# Reading an antibody interface on Sen15

The surface this antibody covers is a patchwork of helix and strand, with charged side chains scattered among hydrophobic ones. It belongs to a tRNA-splicing endonuclease subunit Sen15 domain-containing protein from Glomeromycetes, and the sequence may be just one domain of it.

Target sequence: MRTMNVISALEQITPFCEKYPQSATHLSQVYLDLTKAKAWKEVKVIEIEPLQRCVIFGNANTETETQIIVPCSSSESWSIERITLLFSSLQSFLNKPSYKSVTLAITFPDSTVVYYKVHEGIVPPTNNCVG

Starting antibody Fv: VH: QVQLTESGPGLVAPSQSLSITCTVSGFSLTRYGVHWVRQPPGKGLEWLVVIRAGGSTVYNSALKSRLSISKDNSKSQVFLKMNSLQTDDTAMYYCARSSIMDYWGQGTTLTVSS VL: DIELTQSPATLSVTPGDSVSLSCRASQSVRYVLHWYQQKSHESPRLLIKYADDLESGIPSRFSGSGSGTDFTLSINSVETEDFGMYFCQQGWYDPYTFGGGTKLEIK

This is the structural model for those sequences.
Amino acid sequence: MRTMNVISALEQITPFCEKYPQSATHLSQVYLDLTKAKAWKEVKVIEIEPLQRCVIFGNANTETETQIIVPCSSSESWSIERITLLFSSLQSFLNKPSYKSVTLAITFPDSTVVYYKVHEGIVPPTNNCVG
Amino acid sequence: QVQLTESGPGLVAPSQSLSITCTVSGFSLTRYGVHWVRQPPGKGLEWLVVIRAGGSTVYNSALKSRLSISKDNSKSQVFLKMNSLQTDDTAMYYCARSSIMDYWGQGTTLTVSS
Amino acid sequence: DIELTQSPATLSVTPGDSVSLSCRASQSVRYVLHWYQQKSHESPRLLIKYADDLESGIPSRFSGSGSGTDFTLSINSVETEDFGMYFCQQGWYDPYTFGGGTKLEIK
Repeated sequence: MRTMNVISALEQITPFCEKYPQSATHLSQVYLDLTKAKAWKEVKVIEIEPLQRCVIFGNANTETETQIIVPCSSSESWSIERITLLFSSLQSFLNKPSYKSVTLAITFPDSTVVYYKVHEGIVPPTNNCVG
Repeated sequence: QVQLTESGPGLVAPSQSLSITCTVSGFSLTRYGVHWVRQPPGKGLEWLVVIRAGGSTVYNSALKSRLSISKDNSKSQVFLKMNSLQTDDTAMYYCARSSIMDYWGQGTTLTVSS
Repeated sequence: DIELTQSPATLSVTPGDSVSLSCRASQSVRYVLHWYQQKSHESPRLLIKYADDLESGIPSRFSGSGSGTDFTLSINSVETEDFGMYFCQQGWYDPYTFGGGTKLEIK
């Protein structure tokens, strides 16, 4: 039962995983955590080509503002330059000026996912996504 | 500041081969791919091919035997080649930035006529 | 390949009217459906991405809705600059495909 649900959920993102195979594992882990564990209803995977990855737009219910979730590996380094590129790349998807933050979804080898909010222009903590 | 510009021969005889160049600026071909789309006069849009940032390609199923795409990242150029041209290949040819075609060139007209 | 059927083929309206354009896919394309505007003698312009996400710089009178196989582009209070062709495009299945277009013209 649960195995069939996981397979069905992963089919929803297969085209994105095929396009960005280096990030496929953590995209899949975060997608499943959001859709199955946290039961988010409206989840969209959006390609961010300059970063060669996908992000997830969604919310826990239709009454909350859309959240922007960035799946990444715990071994990944997020410099100020990469954070700046992330925000500038998202401008076309952020038509609402009130969106000044994203949430990093940090995946670990043991399948743990940790969520960390990052604001535009704020320097990330030294332990953020540094492998 | 993102710009794409197509250049091609304009007029070509049937059975010849075509080479069209898309020159891009304001972004890197190591970060974005490029699509080709054509539009016959008075008709709709037909998607032809994409070359992605990493070099992978996907072709229109009906045309893949006649199409090839390549790029030169250092020159910011994408090249479309089409063999065995026929009169129904007459169209405006556009290049557009991947993955969602958010920026388009002005297009270049290809006329295939004897 | 996925067929996208746009209807109606032509819409004749007076500026100020509100309109809806339909795009129907032969199979579910989830939410990966984009809308483009093409004015006479111009290149296509992206309006709506991922069914309902308005592209930066596009007026708020444009909106998109739908998922799966049925999609709608809505224009609230059409302006004279809005006349032209509208195309939908799916990006879920390879190869990508466009709909046949809807022409929006002045009545």

All structures and binding changes here come from computer modelling, not from lab measurement. H: and L: mark the antibody's heavy and light chains, each numbered sequentially, and residues without a prefix are the target's. Each variant is made from the running best and compared with it.

## L:Y31W

L:Tyr31, in CDR-L1, rests against target Lys44 and hydrogen-bonds to the backbone of Val45. What does a larger aromatic ring do here?

Prediction: The variant scores far below the starting design, and the model cannot place it reliably. Tryptophan offers a different donor geometry, which may suit this strand poorly in the present surroundings.

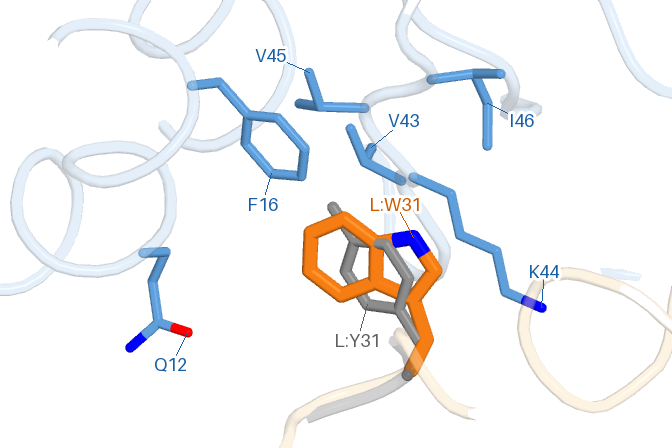
L:Y31W near target Phe16, Lys44 and Val45, with the old side chain gray, the new one orange and target residues blue. These views use one predicted model apiece and draw its polar contacts as dashes; the text counts only contacts that most of the models share.

## L:Y31Q

Glutamine is flexible and can form hydrogen bonds. Can it take over from L:Tyr31 at Lys44 and Val45?

Prediction: Binding is far less likely, by the model, and no dependable pose emerges. A polar group without a ring is probably not enough.

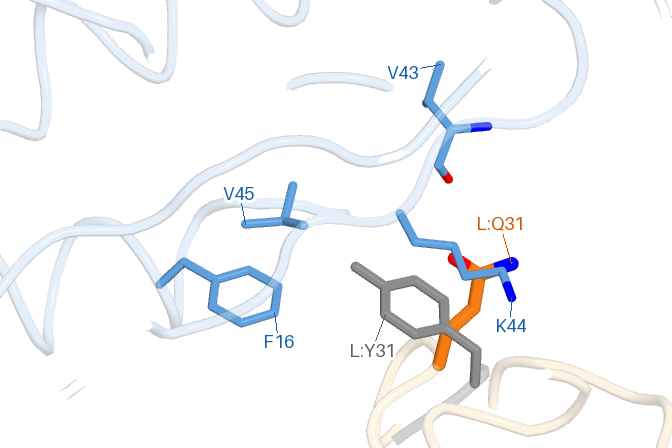
L:Y31Q beside target Phe16, Val43, Lys44 and Val45.

## L:R30N

Next door, L:Arg30 leans on target Gln12. How does a shorter, neutral asparagine fare?

Prediction: The replacement is computed to be strongly unfavorable, leaving the pose uncertain. Asparagine may lack the reach, though this contact alone hardly explains so large a drop.

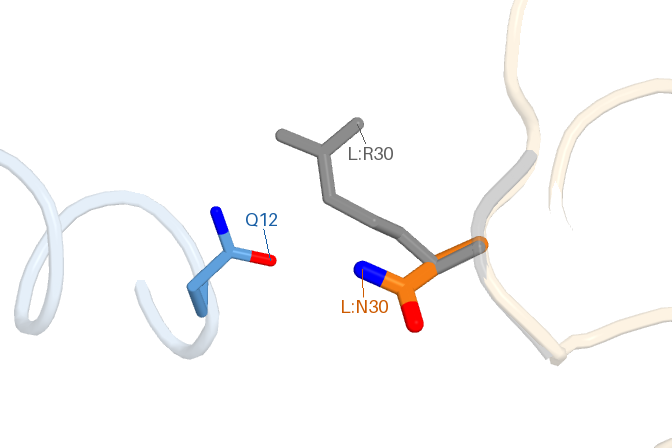
L:R30N beside target Gln12.

## H:G33A

H:Gly33, in CDR-H1, hydrogen-bonds through its backbone to target Glu49. What follows from adding a methyl group?

Prediction: The variant far outperforms the starting design in silico and becomes the running best. The bond to Glu49 remains, and elsewhere L:Asp53 now meets Lys96. Alanine restricts the backbone more than glycine, so it may steady the loop in a shape that suits Glu49.

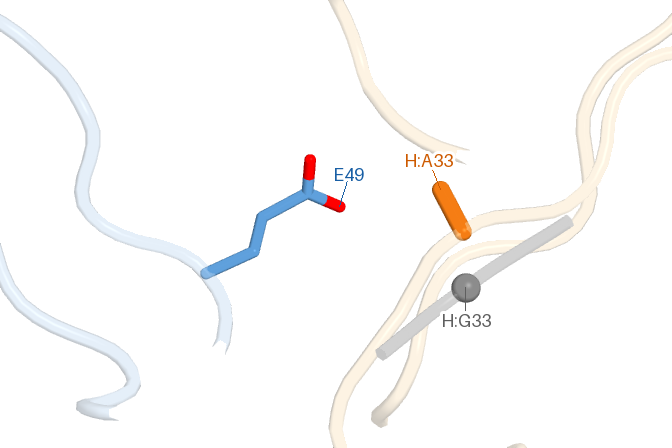
H:G33A beside target Glu49.

## L:Y31T and L:L54F

Threonine keeps a hydroxyl where L:Tyr31 meets Lys44 and Val45, while phenylalanine enlarges L:Leu54, which only grazes Asn95. How does the pair compare?

Prediction: This is expected to be a much weaker binder, with no trustworthy placement. Threonine may be too short to reach the strand, but the two effects cannot be separated.

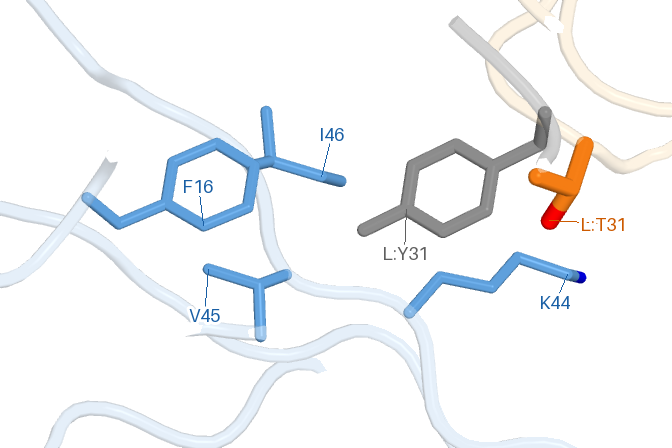
L:Y31T beside target Phe16, Lys44, Val45 and Ile46.

## L:Y31W with H:Ala33 in place

Tryptophan again replaces the tyrosine that contacts Lys44 and Val45. Does the altered heavy chain change the answer?

Prediction: The variant scores far below the running best and again lacks a reliable pose. H:Ala33 is evidently not enough to support this replacement.

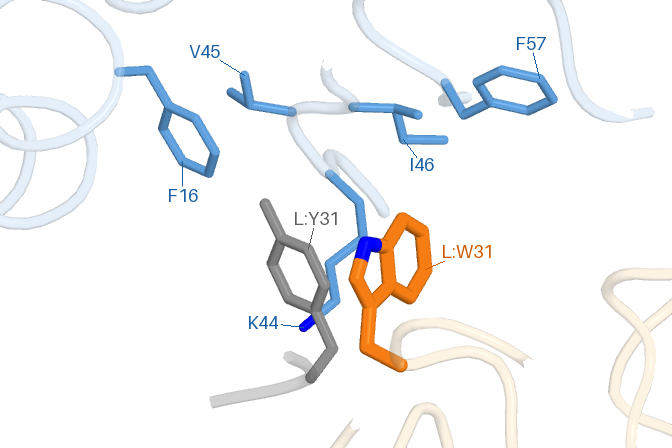
L:Y31W beside target Phe16, Lys44, Val45, Ile46 and Phe57.

## H:Y32T and L:Y50F

H:Tyr32 lies against target Glu49 and Pro50, and L:Tyr50 against Ile46. What happens when the first loses its ring and the second its hydroxyl?

Prediction: Together they are computed to be highly unfavorable, and the complex is poorly defined. Lost packing over Pro50 is a plausible cause, although the missing hydroxyl could also matter.

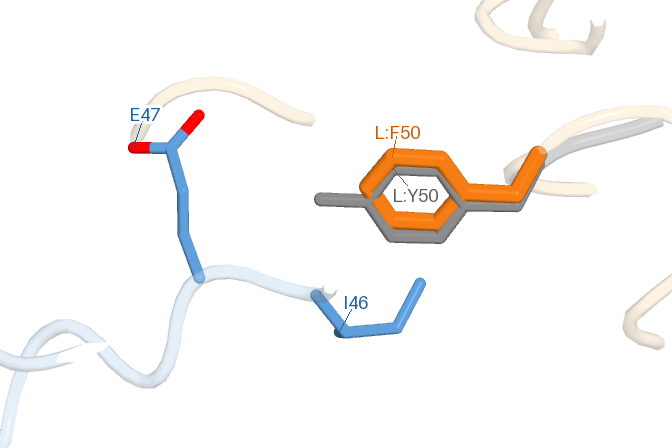
L:Y50F beside target Ile46 and Glu47.

## H:S98T

H:Ser98, in CDR-H3, hydrogen-bonds to target Glu49. Threonine keeps the hydroxyl and adds a methyl. Are the two interchangeable?

Prediction: The variant underperforms badly in silico, without a convincing pose. The branch may crowd the site or turn the hydroxyl away from Glu49.

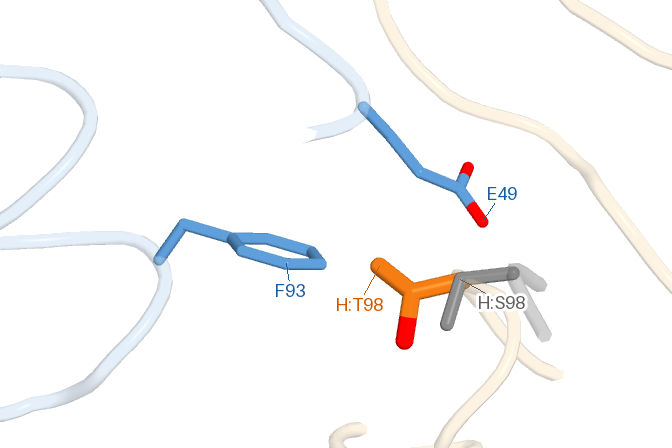
H:S98T beside target Glu49 and Phe93.

## H:R52K and L:D52M

H:Arg52 touches target Lys19 despite their like charges, and L:Asp52 forms a salt bridge with Lys44. What do lysine and methionine make of these sites?

Prediction: By the model, the pair is much less likely to bind, and its position is unresolved. Methionine cannot form the salt bridge and lysine retains the repulsion, but neither is tested alone.

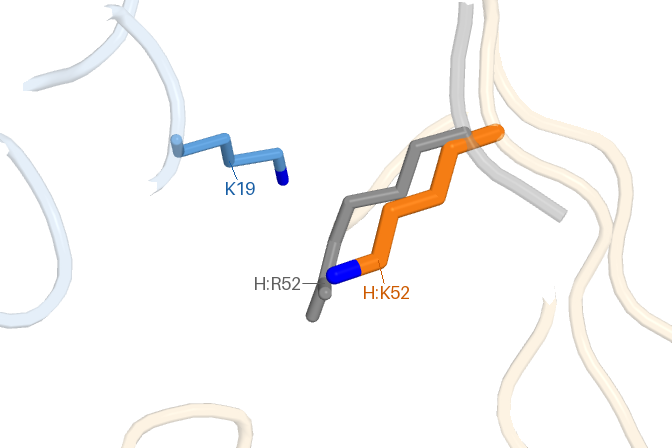
H:R52K beside target Lys19.

## L:Y31R and L:K49Y

Arginine replaces L:Tyr31 at Lys44 and Val45. Tyrosine replaces the framework residue L:Lys49, which brushes Phe93 and Leu94. Where does this leave the design?

Prediction: It scores far below the running best, and the pose shifts. L:Tyr49 contacts Leu94 and bonds to its backbone, but L:Arg31 puts a positive charge against Lys44 and misses the Val45 bond. H:Arg31 also leaves Pro50, and H:Ser98 loses its bond to Glu49. These losses probably outweigh the new contact.

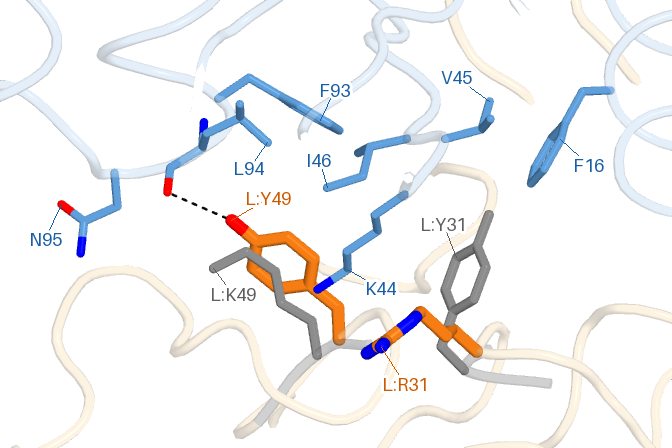
L:Y31R and L:K49Y with target Lys44, Val45, Phe93 and Leu94 among the residues drawn.

## H:A33P

H:Ala33 makes a backbone hydrogen bond to target Glu49. What does the more rigid proline do?

Prediction: Proline is computed to be very unfavorable, and the model finds no firm placement. It has no backbone NH to donate, which likely removes the bond to Glu49.

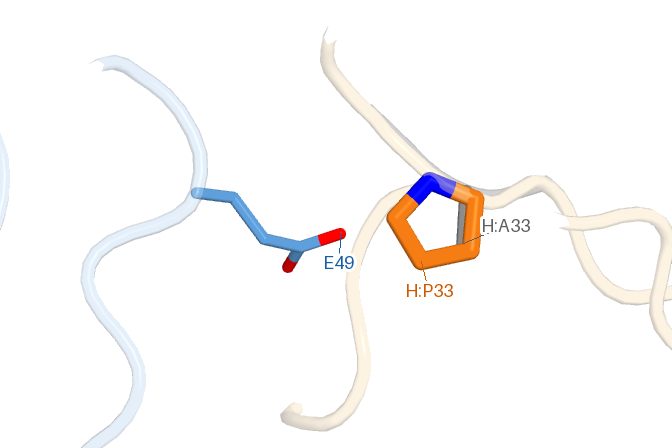
H:A33P beside target Glu49.

## L:Y31I

Isoleucine offers a branched hydrocarbon in place of L:Tyr31. Is that a match for Lys44 and Val45?

Prediction: A far weaker binder is expected, with an uncertain pose. This side chain cannot hydrogen-bond to the Val45 backbone, a likely cost.

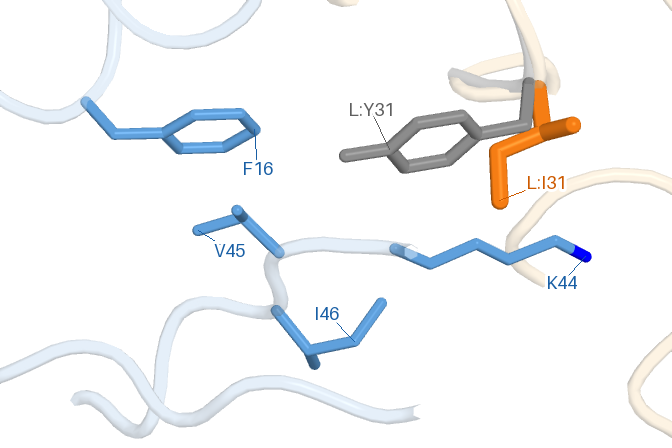
L:Y31I beside target Phe16, Lys44, Val45 and Ile46.

## H:Y32R and H:S99V

H:Tyr32 covers target Glu49 and Pro50, while the backbone of H:Ser99 bonds to Glu49. How do arginine and valine fare around this acid?

Prediction: The variant falls far short in silico and cannot be placed with confidence. Any attraction from arginine may be offset by the lost ring or by crowding from valine; their shares are unknown.

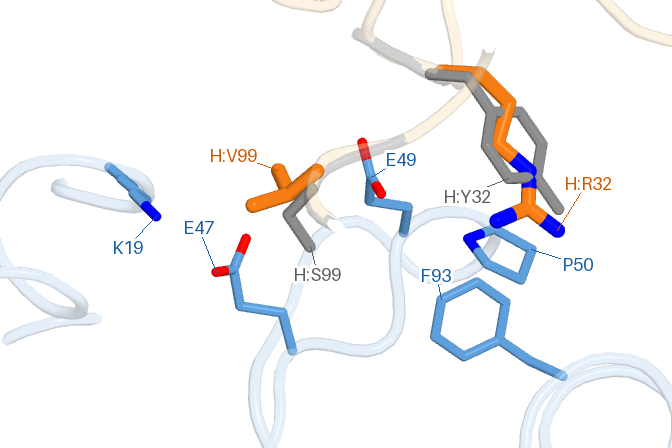
H:Y32R and H:S99V with target Lys19, Glu47, Glu49, Pro50 and Phe93.

## L:Y31L

Leucine branches farther from the backbone than isoleucine. Does that shape suit the place of L:Tyr31 at Lys44 and Val45?

Prediction: The model makes binding far less likely and gives no dependable pose. Leucine also lacks both a ring and a donor, suggesting that hydrophobic bulk alone is insufficient.

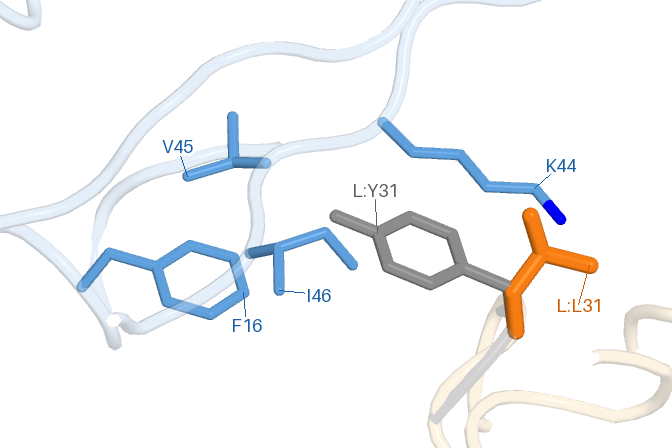
L:Y31L beside target Phe16, Lys44, Val45 and Ile46.

## L:E55Q

L:Glu55, in CDR-L2, makes only glancing contact with target Asn95. What comes of removing its charge while keeping its size?

Prediction: The change is computed to be strongly unfavorable. The pose moves, L:Gln55 has no lasting target contact, and the contacts of H:Arg52 with Lys19 and L:Asp53 with Lys96 disappear. The charge may help organize the loop, since its direct contact does not explain the result.

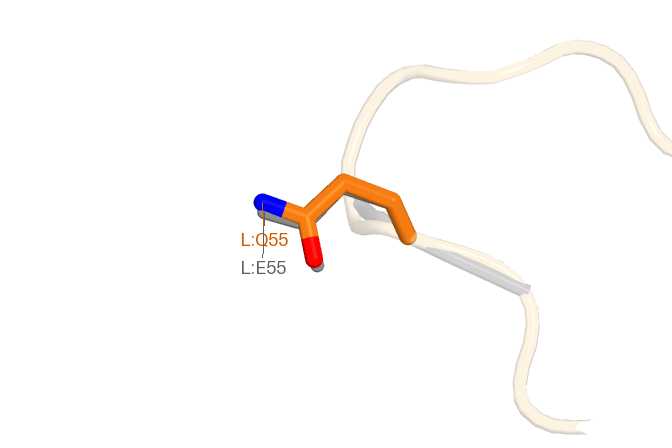
L:E55Q, with no target residue close enough to be drawn.

## L:Y31W and L:K49R

Tryptophan replaces L:Tyr31 at Lys44 and Val45, and arginine replaces L:Lys49 at the fringe of Phe93 and Leu94. How do they behave together?

Prediction: The pair scores above the running best and takes its place. L:Trp31 lies against Phe16, Lys44 and Val45 and keeps the bond to the Val45 backbone. L:Arg49 bonds to the Phe93 backbone and rests on Leu94, while L:Asp53 loses touch with Lys96.

Tryptophan alone scores far worse on this same background, so arginine makes the difference, perhaps by securing a pose in which the larger ring fits. Whether arginine would help without tryptophan is untested.

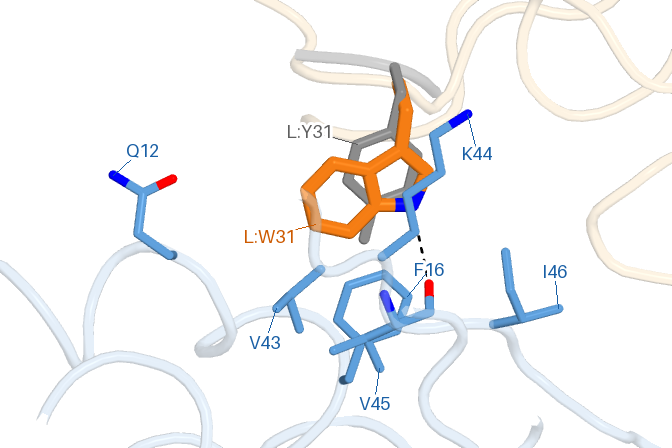
L:Y31W with target Gln12, Phe16, Lys44 and Val45 among the residues drawn.

## L:W92H

L:Trp92, in CDR-L3, spreads across target Gln12, Pro15 and Phe16. What is the effect of a smaller, more polar ring?

Prediction: The variant is expected to be a stronger binder and becomes the running best. L:His92 keeps only the Pro15 contact, and L:Arg30 loses a hydrogen bond to Gln12. However, L:Val32 now meets Phe16, L:Trp31 reaches the target's own Tyr31, and L:Tyr50 bonds to the Glu47 backbone. The smaller ring may let its neighbors settle closer.

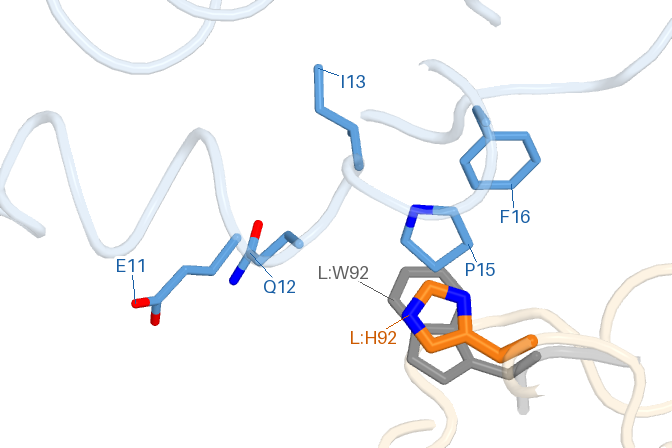
L:W92H beside target Glu11, Gln12, Ile13, Pro15 and Phe16.

## What this target wants from a binder

The best design overall carries H:G33A, L:Y31W, L:K49R and L:W92H. It scores far above the start, with a confidently modelled interface.

Final antibody Fv: VH: QVQLTESGPGLVAPSQSLSITCTVSGFSLTRYAVHWVRQPPGKGLEWLVVIRAGGSTVYNSALKSRLSISKDNSKSQVFLKMNSLQTDDTAMYYCARSSIMDYWGQGTTLTVSS VL: DIELTQSPATLSVTPGDSVSLSCRASQSVRWVLHWYQQKSHESPRLLIRYADDLESGIPSRFSGSGSGTDFTLSINSVETEDFGMYFCQQGHYDPYTFGGGTKLEIK

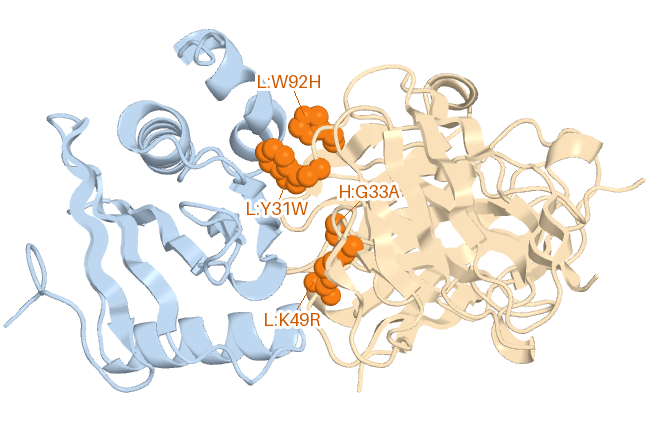
The whole final complex, with the target pale blue, the binder pale orange and side chains that differ from the start as orange spheres.

Around target Glu49, the predictions favor small residues that donate hydrogen bonds: H:Ala33 and H:Ser99 through their backbones, and H:Ser98 through its hydroxyl. H:Tyr32 supplies a ring over Pro50 and Phe93. Avoid proline at H:33 and threonine at H:98.

Along the strand from Lys44 to Glu47, they favor an aromatic hydrogen-bond donor at L:31, with tryptophan coming out ahead only alongside L:Arg49, which reaches the Phe93 backbone. Every nonaromatic residue tried at L:31 fares poorly, alone or paired. L:Tyr50 lines this strand, while L:Asp52 and L:Asp53 form salt bridges with Lys44 and Lys96, although none of these is tested by itself.

Near Pro15, the predictions favor histidine over tryptophan at L:92 once L:Trp31 and L:Arg49 are present. They also favor keeping L:Arg30 and L:Glu55, where shortening the first or neutralizing the second costs far more than their modest contacts suggest.